# Shaping a nanobody to the antitoxin HipB

A leucine in one of the helices of HipB, an antitoxin from Gammaproteobacteria, lies where all three binding loops of our starting nanobody meet. Around it are small hydrophobic side chains, several charged ones and backbone groups available for hydrogen bonding.

Target sequence: MQITSAKMLANAVRDQRKAQKITQSDTAKLVGIKQTTVSAFENMPEGTKVDTLFKLLAALDLELHVQPRNSNTETQNSNQKWNEEW

Starting nanobody: QVQLVESGGGVVQAGGSLRLSCAASGSTFPIVTMAWYRQAPGNVRRLVAAINAVNGIINYEDSVRGRFTISRDNAENTVSLQMNSLKPEDTAIYYCNVRVLNLELLRHVDSWGQGTQVTVSS

This is the structural model for those sequences.
């Protein structure tokens, strides 16, 4: 899944948390933050610190991959990592 | 690192019962999952039962549902597997598995016990 905005990221994380059947409170306790911080990320992610984002990813066993966009490709390789040689 | 000590294996006749126990120590990181796996000779290791330590949800392999009960004692960081109505097909090495959230690495990390033999004679 390609994620290009804070709201898309928040929705994906929320969907993953719900799929794992854990509450915002459970998530918060696991990484030592307030439940309101989890709620703020899910509803208003634009103000969330990057450190908080990585704690939430860790709690849900998620990782980020950063790669160039494939805006003009006709193939189904949109999920491949950057692999240009130098 | 989390250290795991399994106990309770042995030899039992079909229809009998055993209780496996696994004590986790050596880490202050939060536990995410506690589980039992088994490996019969010549086969791959397979999940038997798991507890999600965050939400309390329990899952069983279909062949043990209704016969095996997984339970957890948070005070002692111990997970147990009560195995009733044992069958020869339950014969395997049983492995304790504990998954923690390593807060220094920000990822889940699995730890495994050494395994305990369960043998069910017909």
């Amino acid at each position: 899944m390609q994620i290009t905005s804070a709201k898309m990221l928040a929705n994906a994380v929320r969907d993953q948390r719900k799929a794992q059947k854990i509450t915002q409170s459970d998530t918060a306790k696991l990484v030592g933050i307030k439940q309101t911080t989890v709620s703020a990320f899910e509803n208003m992610p634009e103000g969330t610190k990057v450190d908080t984002l990585f704690k939430l990813l860790a709690a849900l066993d998620l990782e980020l991959h950063v790669q160039p966009r494939n805006s003009n490709t006709e193939t189904q390789n949109s999920n491949q990592k950057w692999n240009e040689e130098w | 690192q989390v250290q795991l000590v399994e106990s309770g294996g042995g030899v039992v006749q079909a229809g009998g019962s055993l209780r496996l126990s696994c004590a986790a120590s050596g880490s202050t990181f939060p536990i995410v999952t506690m589980a039992w796996y088994r490996q019969a000779p010549g086969n791959v290791r397979r999940l038997v039962a798991a507890i999600n330590a965050v939400n309390g949800i329990i899952n069983y392999e279909d062949s043990v549902r209704g016969r095996f009960t997984i339970s957890r004692d948070n005070a002692e960081n111990t997970v147990s597997l009560q195995m009733n109505s044992l069958k020869p097909e339950d014969t395997a090495i049983y492995y304790c598995n504990v998954r923690v959230l390593n807060l220094e690495l920000l990822r889940h990390v699995d730890s495994w016990g050494q395994g305990t033999q369960v043998t069910v004679s017909s």

Residues are numbered sequentially along each chain, without an antibody numbering scheme. Every structure and every effect on binding here is a computed estimate, presumably reasonable but never measured.

The leucine is the target's L30. The binder reaches it with P30 in CDR1, V54 in CDR2 and L101 in CDR3. Each candidate is built on the reference, the best design so far, and compared with it.

## 1. L103→F and R107→I

According to the prediction, L103→F with R107→I makes the binder far worse at holding the target. Both swaps are in CDR3, where L103 rests against the target's V31 and R107 only grazes the target's A58. The candidate has no reliable docked structure, so we cannot tell whether the added ring or the lost charge is responsible. The starting design remains the reference.

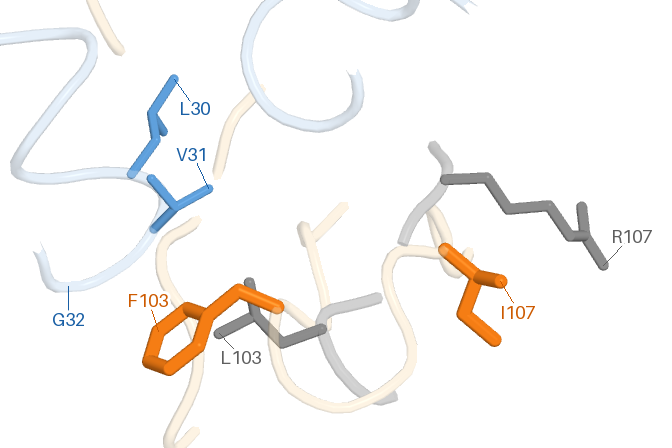
L103→F and R107→I near the target's L30, V31 and G32, with old side chains in gray, new ones in orange and target residues in blue. Throughout, dashed lines are the polar contacts of just the one model drawn; the discussion ignores those that don't recur across predictions.

## 2. V54→I

If V54→I is applied, binding is expected to stay about flat. Valine and isoleucine at this CDR2 position both lie against the target's I22, D26 and L30. The extra carbon reaches no new partner and seems simply to be tolerated. The reference keeps valine.

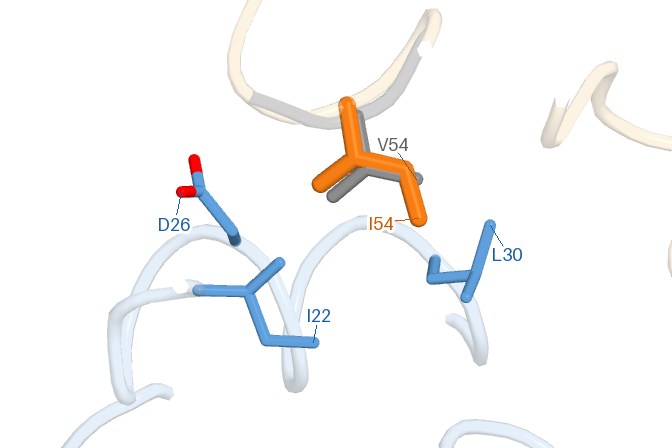
V54→I beside the target's I22, D26 and L30.

## 3. P30→I

The P30→I variant is predicted to be much less able to bind. The binder's proline sits against the target's L30, and with isoleucine the complex cannot be modelled with confidence. Both side chains are hydrophobic, so the proline may contribute through its compact shape or its restraint of the CDR1 backbone. The swap is dropped.

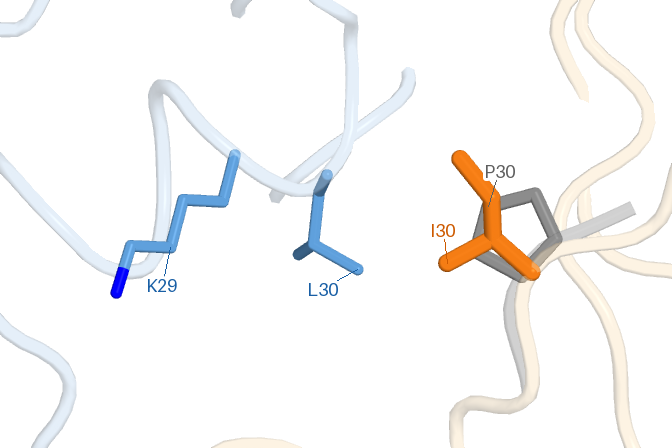
P30→I beside the target's K29 and L30.

## 4. L103→R

L103→R brings a predicted gain in affinity. Arginine keeps the leucine's contact with the target's V31 and adds hydrogen bonds to the backbone of K29 and L30. Carbonyls near the end of a helix often lack partners, and arginine plausibly supplies them while its long stem covers the valine.

Nearby, the binder's L101 shifts from the target's L30 and A58 to V31 and A59, and its L106 gains contact with the target's K55. This candidate becomes the reference.

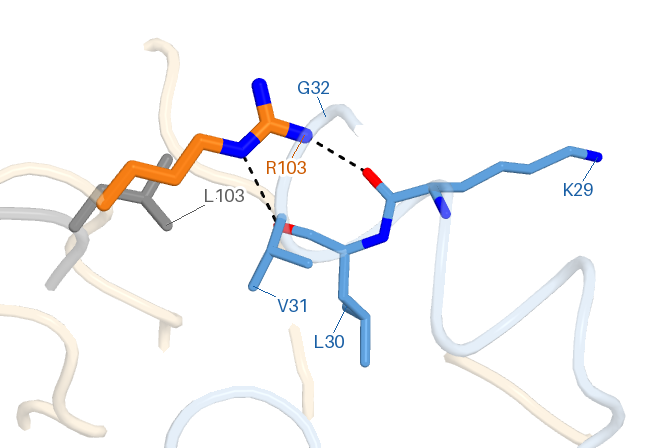
L103→R with the target's K29, L30, V31 and G32.

## 5. R103→V

The prediction has R103→V weakening the binder's hold. Valine only brushes the target's L30, giving up both the backbone hydrogen bonds and the contact with V31, and the binder's L101 returns to its earlier partners. A short side chain without donors apparently cannot do either of the arginine's jobs. R103 stays.

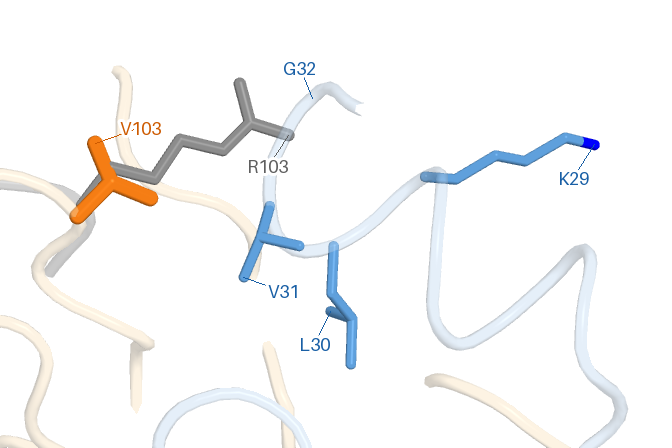
R103→V with the target's K29, L30, V31 and G32.

## 6. N55→F

With N55→F, computed binding falls sharply. This CDR2 asparagine hydrogen-bonds to the backbone of the target's Q20 and K21 and touches I22, whereas the phenylalanine candidate yields no dependable complex. A phenyl ring cannot replace those bonds and may be too bulky so near the target's main chain. N55 is retained.

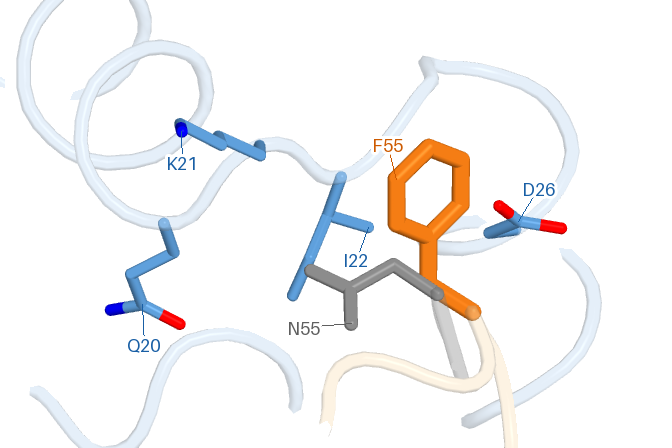
N55→F near the target's Q20, K21, I22 and D26.

## 7. L101→P and L106→Y

The variant carrying L101→P and L106→Y is expected to be far less able to bind. In the reference, L101 meets the target's V31 and A59, while L106 covers its F54, K55 and A58. The candidate finds no convincing placement. Proline could distort CDR3 and tyrosine could crowd the helix, but the pair does not separate these possibilities. Neither swap is kept.

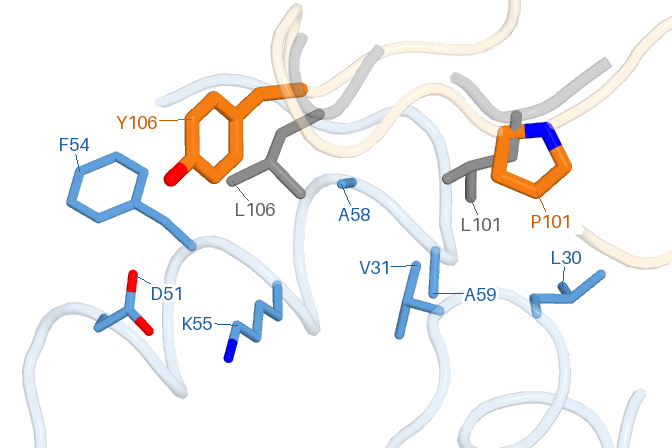
L101→P and L106→Y among the target's L30, V31, D51, F54, K55, A58 and A59.

## 8. L101→Y

L101→Y gives a predicted loss of affinity. The tyrosine leaves the target's V31, lies against L30, A58 and A59, and hydrogen-bonds to the backbone of K55. The binder's R103 and H108 also gain backbone bonds, to the target's V31 and A59 respectively.

However, the binder's L106 loses the target's F54 and A58, and the binder's V54 loses L30. The large ring seems to displace its neighbours' hydrophobic contacts, at a cost that the new bonds do not repay. The reference is unchanged.

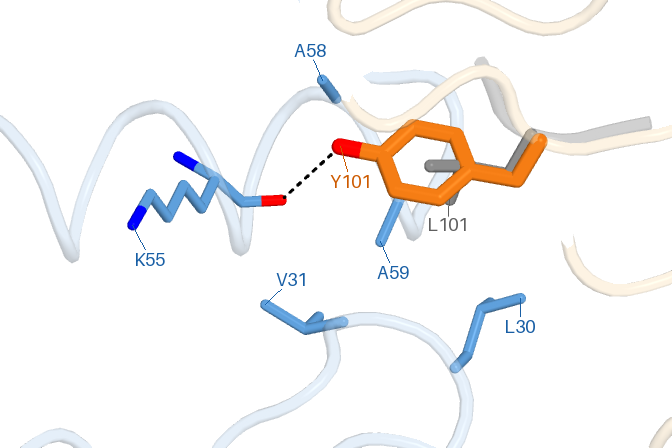
L101→Y with the target's L30, V31, K55, A58 and A59.

## 9. R103→P

By the prediction, R103→P leaves the binder much worse at holding the target. The arginine's bonds to the target's K29 and L30 and its contact with V31 vanish, and proline makes no lasting contact of its own. It lacks both reach and donors, and it may also bend CDR3 unfavorably. Arginine stays.

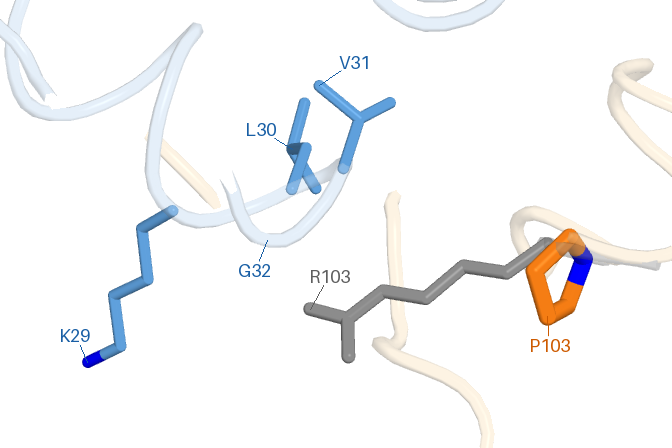
R103→P near the target's K29, L30, V31 and G32.

## 10. L101→I

Apply L101→I, and predicted binding holds roughly level. Isoleucine touches the target's L30 and A58 where leucine touches V31 and A59. One set of nonpolar partners is traded for another, suggesting that this patch accepts either medium-sized aliphatic shape. The reference keeps leucine.

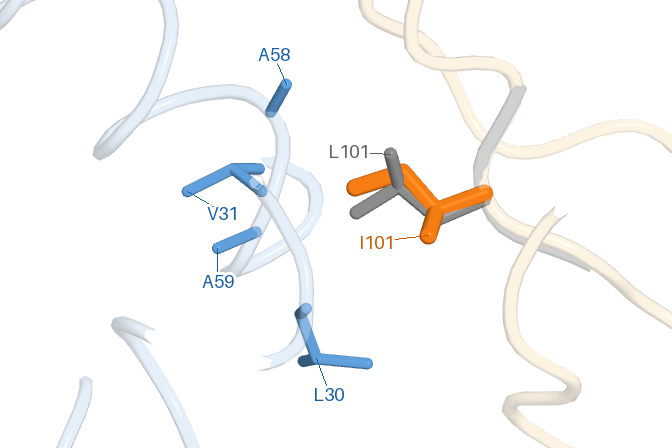
L101→I with the target's L30, V31, A58 and A59.

## 11. V32→W

The V32→W variant is modelled as about equally able to bind. The CDR1 valine scarcely reaches the target's L30, while tryptophan spreads across Q20, I22 and L30. The binder's L101 also picks up the target's A58, and its H108 gains a bond to the backbone of A59. The contacts do not explain why this wider coverage brings no benefit. The reference stands.

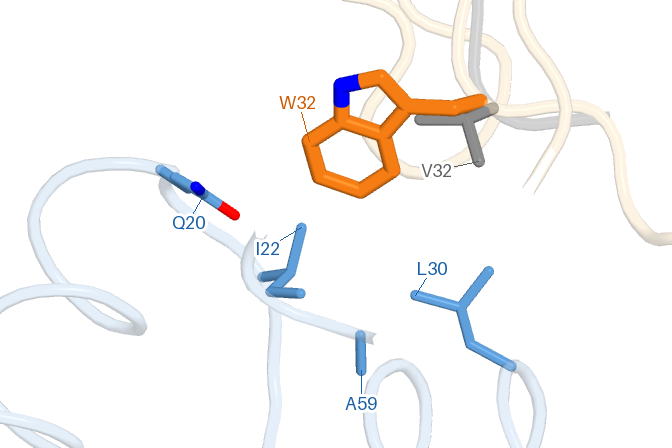
V32→W with the target's Q20, I22, L30 and A59.

## 12. V54→G

V54→G carries a large predicted loss of affinity. Glycine keeps none of the valine's contacts with the target's I22, D26 and L30, and the binder's neighbouring N55 loses touch with I22. Since isoleucine is tolerated here, the likely need is for a hydrophobic side chain to fill this space, though glycine may loosen CDR2 as well. Valine stays.

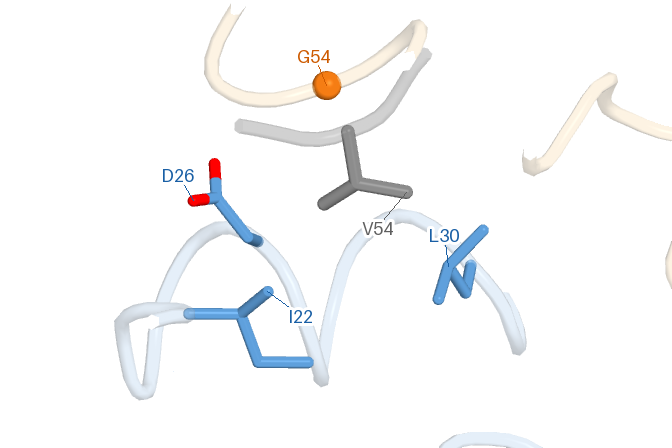
V54→G beside the target's I22, D26 and L30.

## 13. H108→Y

According to the prediction, H108→Y improves the binder's hold. The CDR3 histidine hydrogen-bonds to the backbone of the target's A58 and leans on D61. Tyrosine keeps the D61 contact, bonds to the backbone of A59 instead, and also lies against that alanine. Its longer aromatic side chain probably combines surface coverage and hydrogen bonding better at this helix end. The candidate becomes the reference, carrying R103 and Y108.

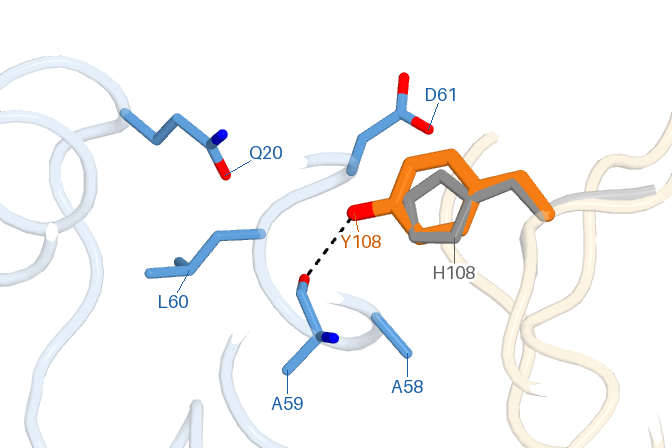
H108→Y with the target's Q20, A58, A59, L60 and D61.

## 14. V32→W and L101→I

If V32→W and L101→I are applied together, binding is predicted to rise. Tryptophan again extends a marginal contact with the target's L30 into coverage of Q20, I22 and L30, while isoleucine moves position 101 from the target's V31 and A59 to L30 and A58. CDR2 gives up a little: the binder's V54 loses the target's L30, and its N55 loses I22 and the bond to K21.

Each swap alone is about neutral in the earlier reference with H108. They may complement each other around the target's L30, or depend on Y108, so neither can take the credit. Both enter the new reference.

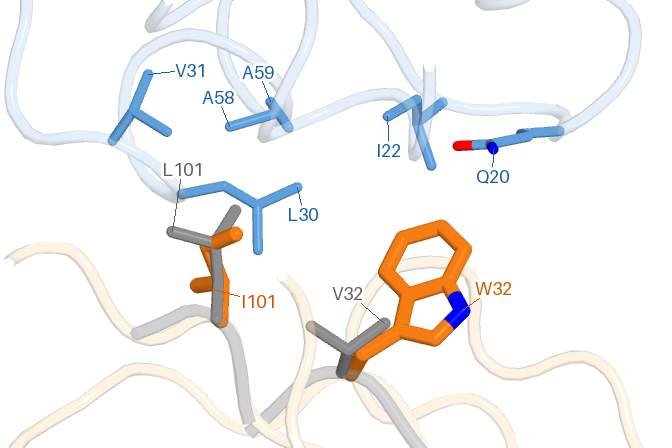
V32→W and L101→I with the target's Q20, I22, L30, V31, A58 and A59.

## 15. Y108→D

The Y108→D variant is expected to be far less able to bind. Tyrosine contacts the target's A59 and D61 and bonds to the A59 backbone, but with aspartate no trustworthy complex emerges. Unlike histidine or tyrosine, aspartate offers no ring and normally no side-chain donor, and its negative charge may repel D61. Y108 is retained.

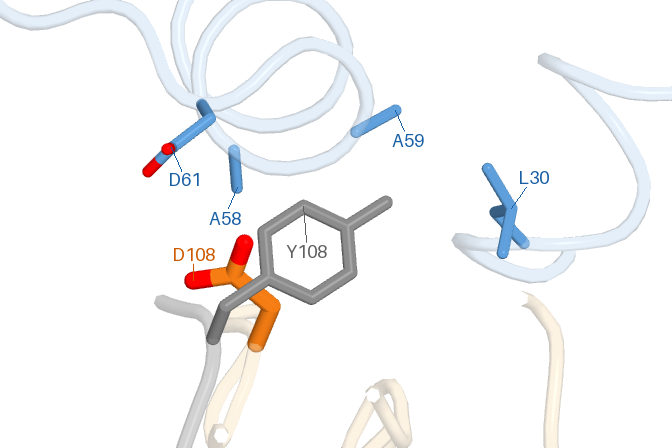
Y108→D near the target's L30, A58, A59 and D61.

## 16. L106→Q

For L106→Q, the computed result is a loss of affinity. Leucine sits against the target's F54, K55 and A58, whereas glutamine merely skims these residues and D51. A polar amide is probably a poor match for a surface made of a phenyl ring, a methyl group and a lysine's hydrocarbon stem. Leucine stays.

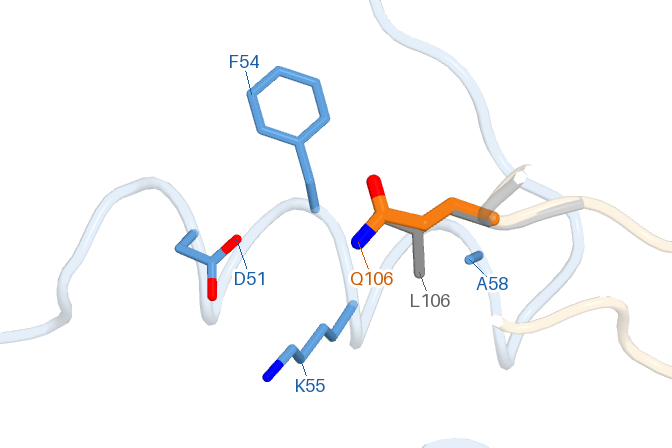
L106→Q with the target's D51, F54, K55 and A58.

## 17. I57→Y and R103→S

The prediction is that I57→Y with R103→S makes the binder far worse at holding the target. In CDR2, tyrosine preserves the isoleucine's contact with the target's K21, which the binder's N55 now touches too. Serine has no stable contact to replace the arginine's interactions with the target's K29, L30 and V31. The valine and proline results make position 103 the likelier cause, although neither swap is tested alone. Both are dropped.

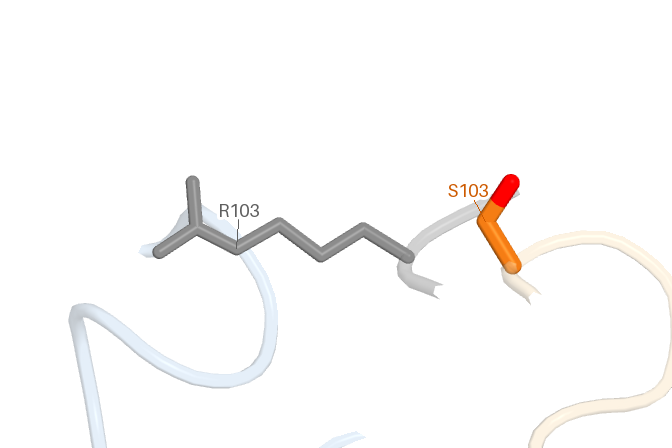
R103→S, shown with the old binder laid onto the new pose, with no target residue close enough to be drawn.

## 18. P30→G

With P30→G, binding is expected to go down. Glycine retains only a glancing contact with the target's L30, and the binder's I101 loses that leucine as well. As isoleucine also fares poorly here, proline's particular shape and rigidity seem to matter more than side-chain bulk. The reference keeps P30.

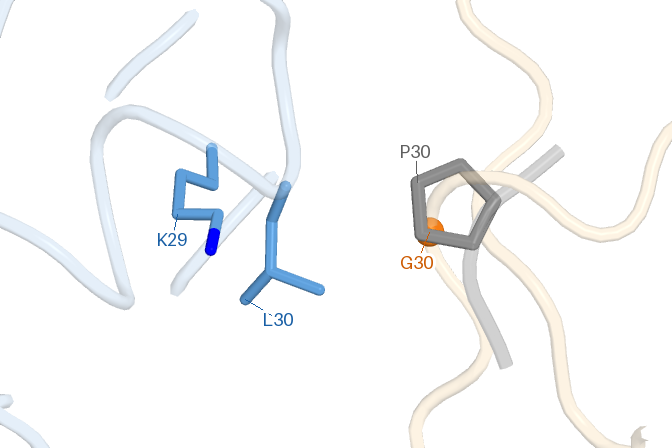
P30→G beside the target's K29 and L30.

## The resulting design

The best design is candidate 14, which differs from the start by V32→W, L101→I, L103→R and H108→Y. It is predicted to bind far better than the starting nanobody, and its interface is modelled with confidence.

Final sequence: QVQLVESGGGVVQAGGSLRLSCAASGSTFPIWTMAWYRQAPGNVRRLVAAINAVNGIINYEDSVRGRFTISRDNAENTVSLQMNSLKPEDTAIYYCNVRVINRELLRYVDSWGQGTQVTVSS

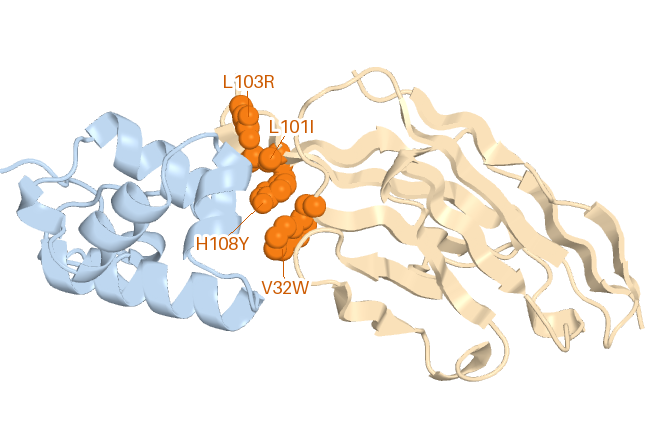
The whole final complex, with the target in pale blue, the binder in pale orange and the side chains that differ from the start as orange spheres.

## What HipB asks of a binder

The predictions favor close hydrophobic coverage of the target's L30, supplied by the binder's P30, W32 and I101, with the last two helping when introduced together alongside Y108. They also favor valine or isoleucine at binder position 54, against the target's I22 and D26, and leucine at 106, against its F54, K55 and A58.

Around this core, the favored hydrogen bonds go to the target's backbone. The binder's N55 reaches Q20, its long R103 reaches K29 and L30 while covering V31, and its aromatic Y108 reaches A59 beside D61. The binder's I57 touches K21, but its importance is not isolated.

The predictions argue against glycine or isoleucine at binder position 30, glycine at 54, phenylalanine at 55, tyrosine at 101, short side chains at 103, glutamine at 106 and aspartate at 108. Overall, they favor nonpolar side chains sized to fit the centre, with hydrogen-bond donors that can reach the backbone at its edges.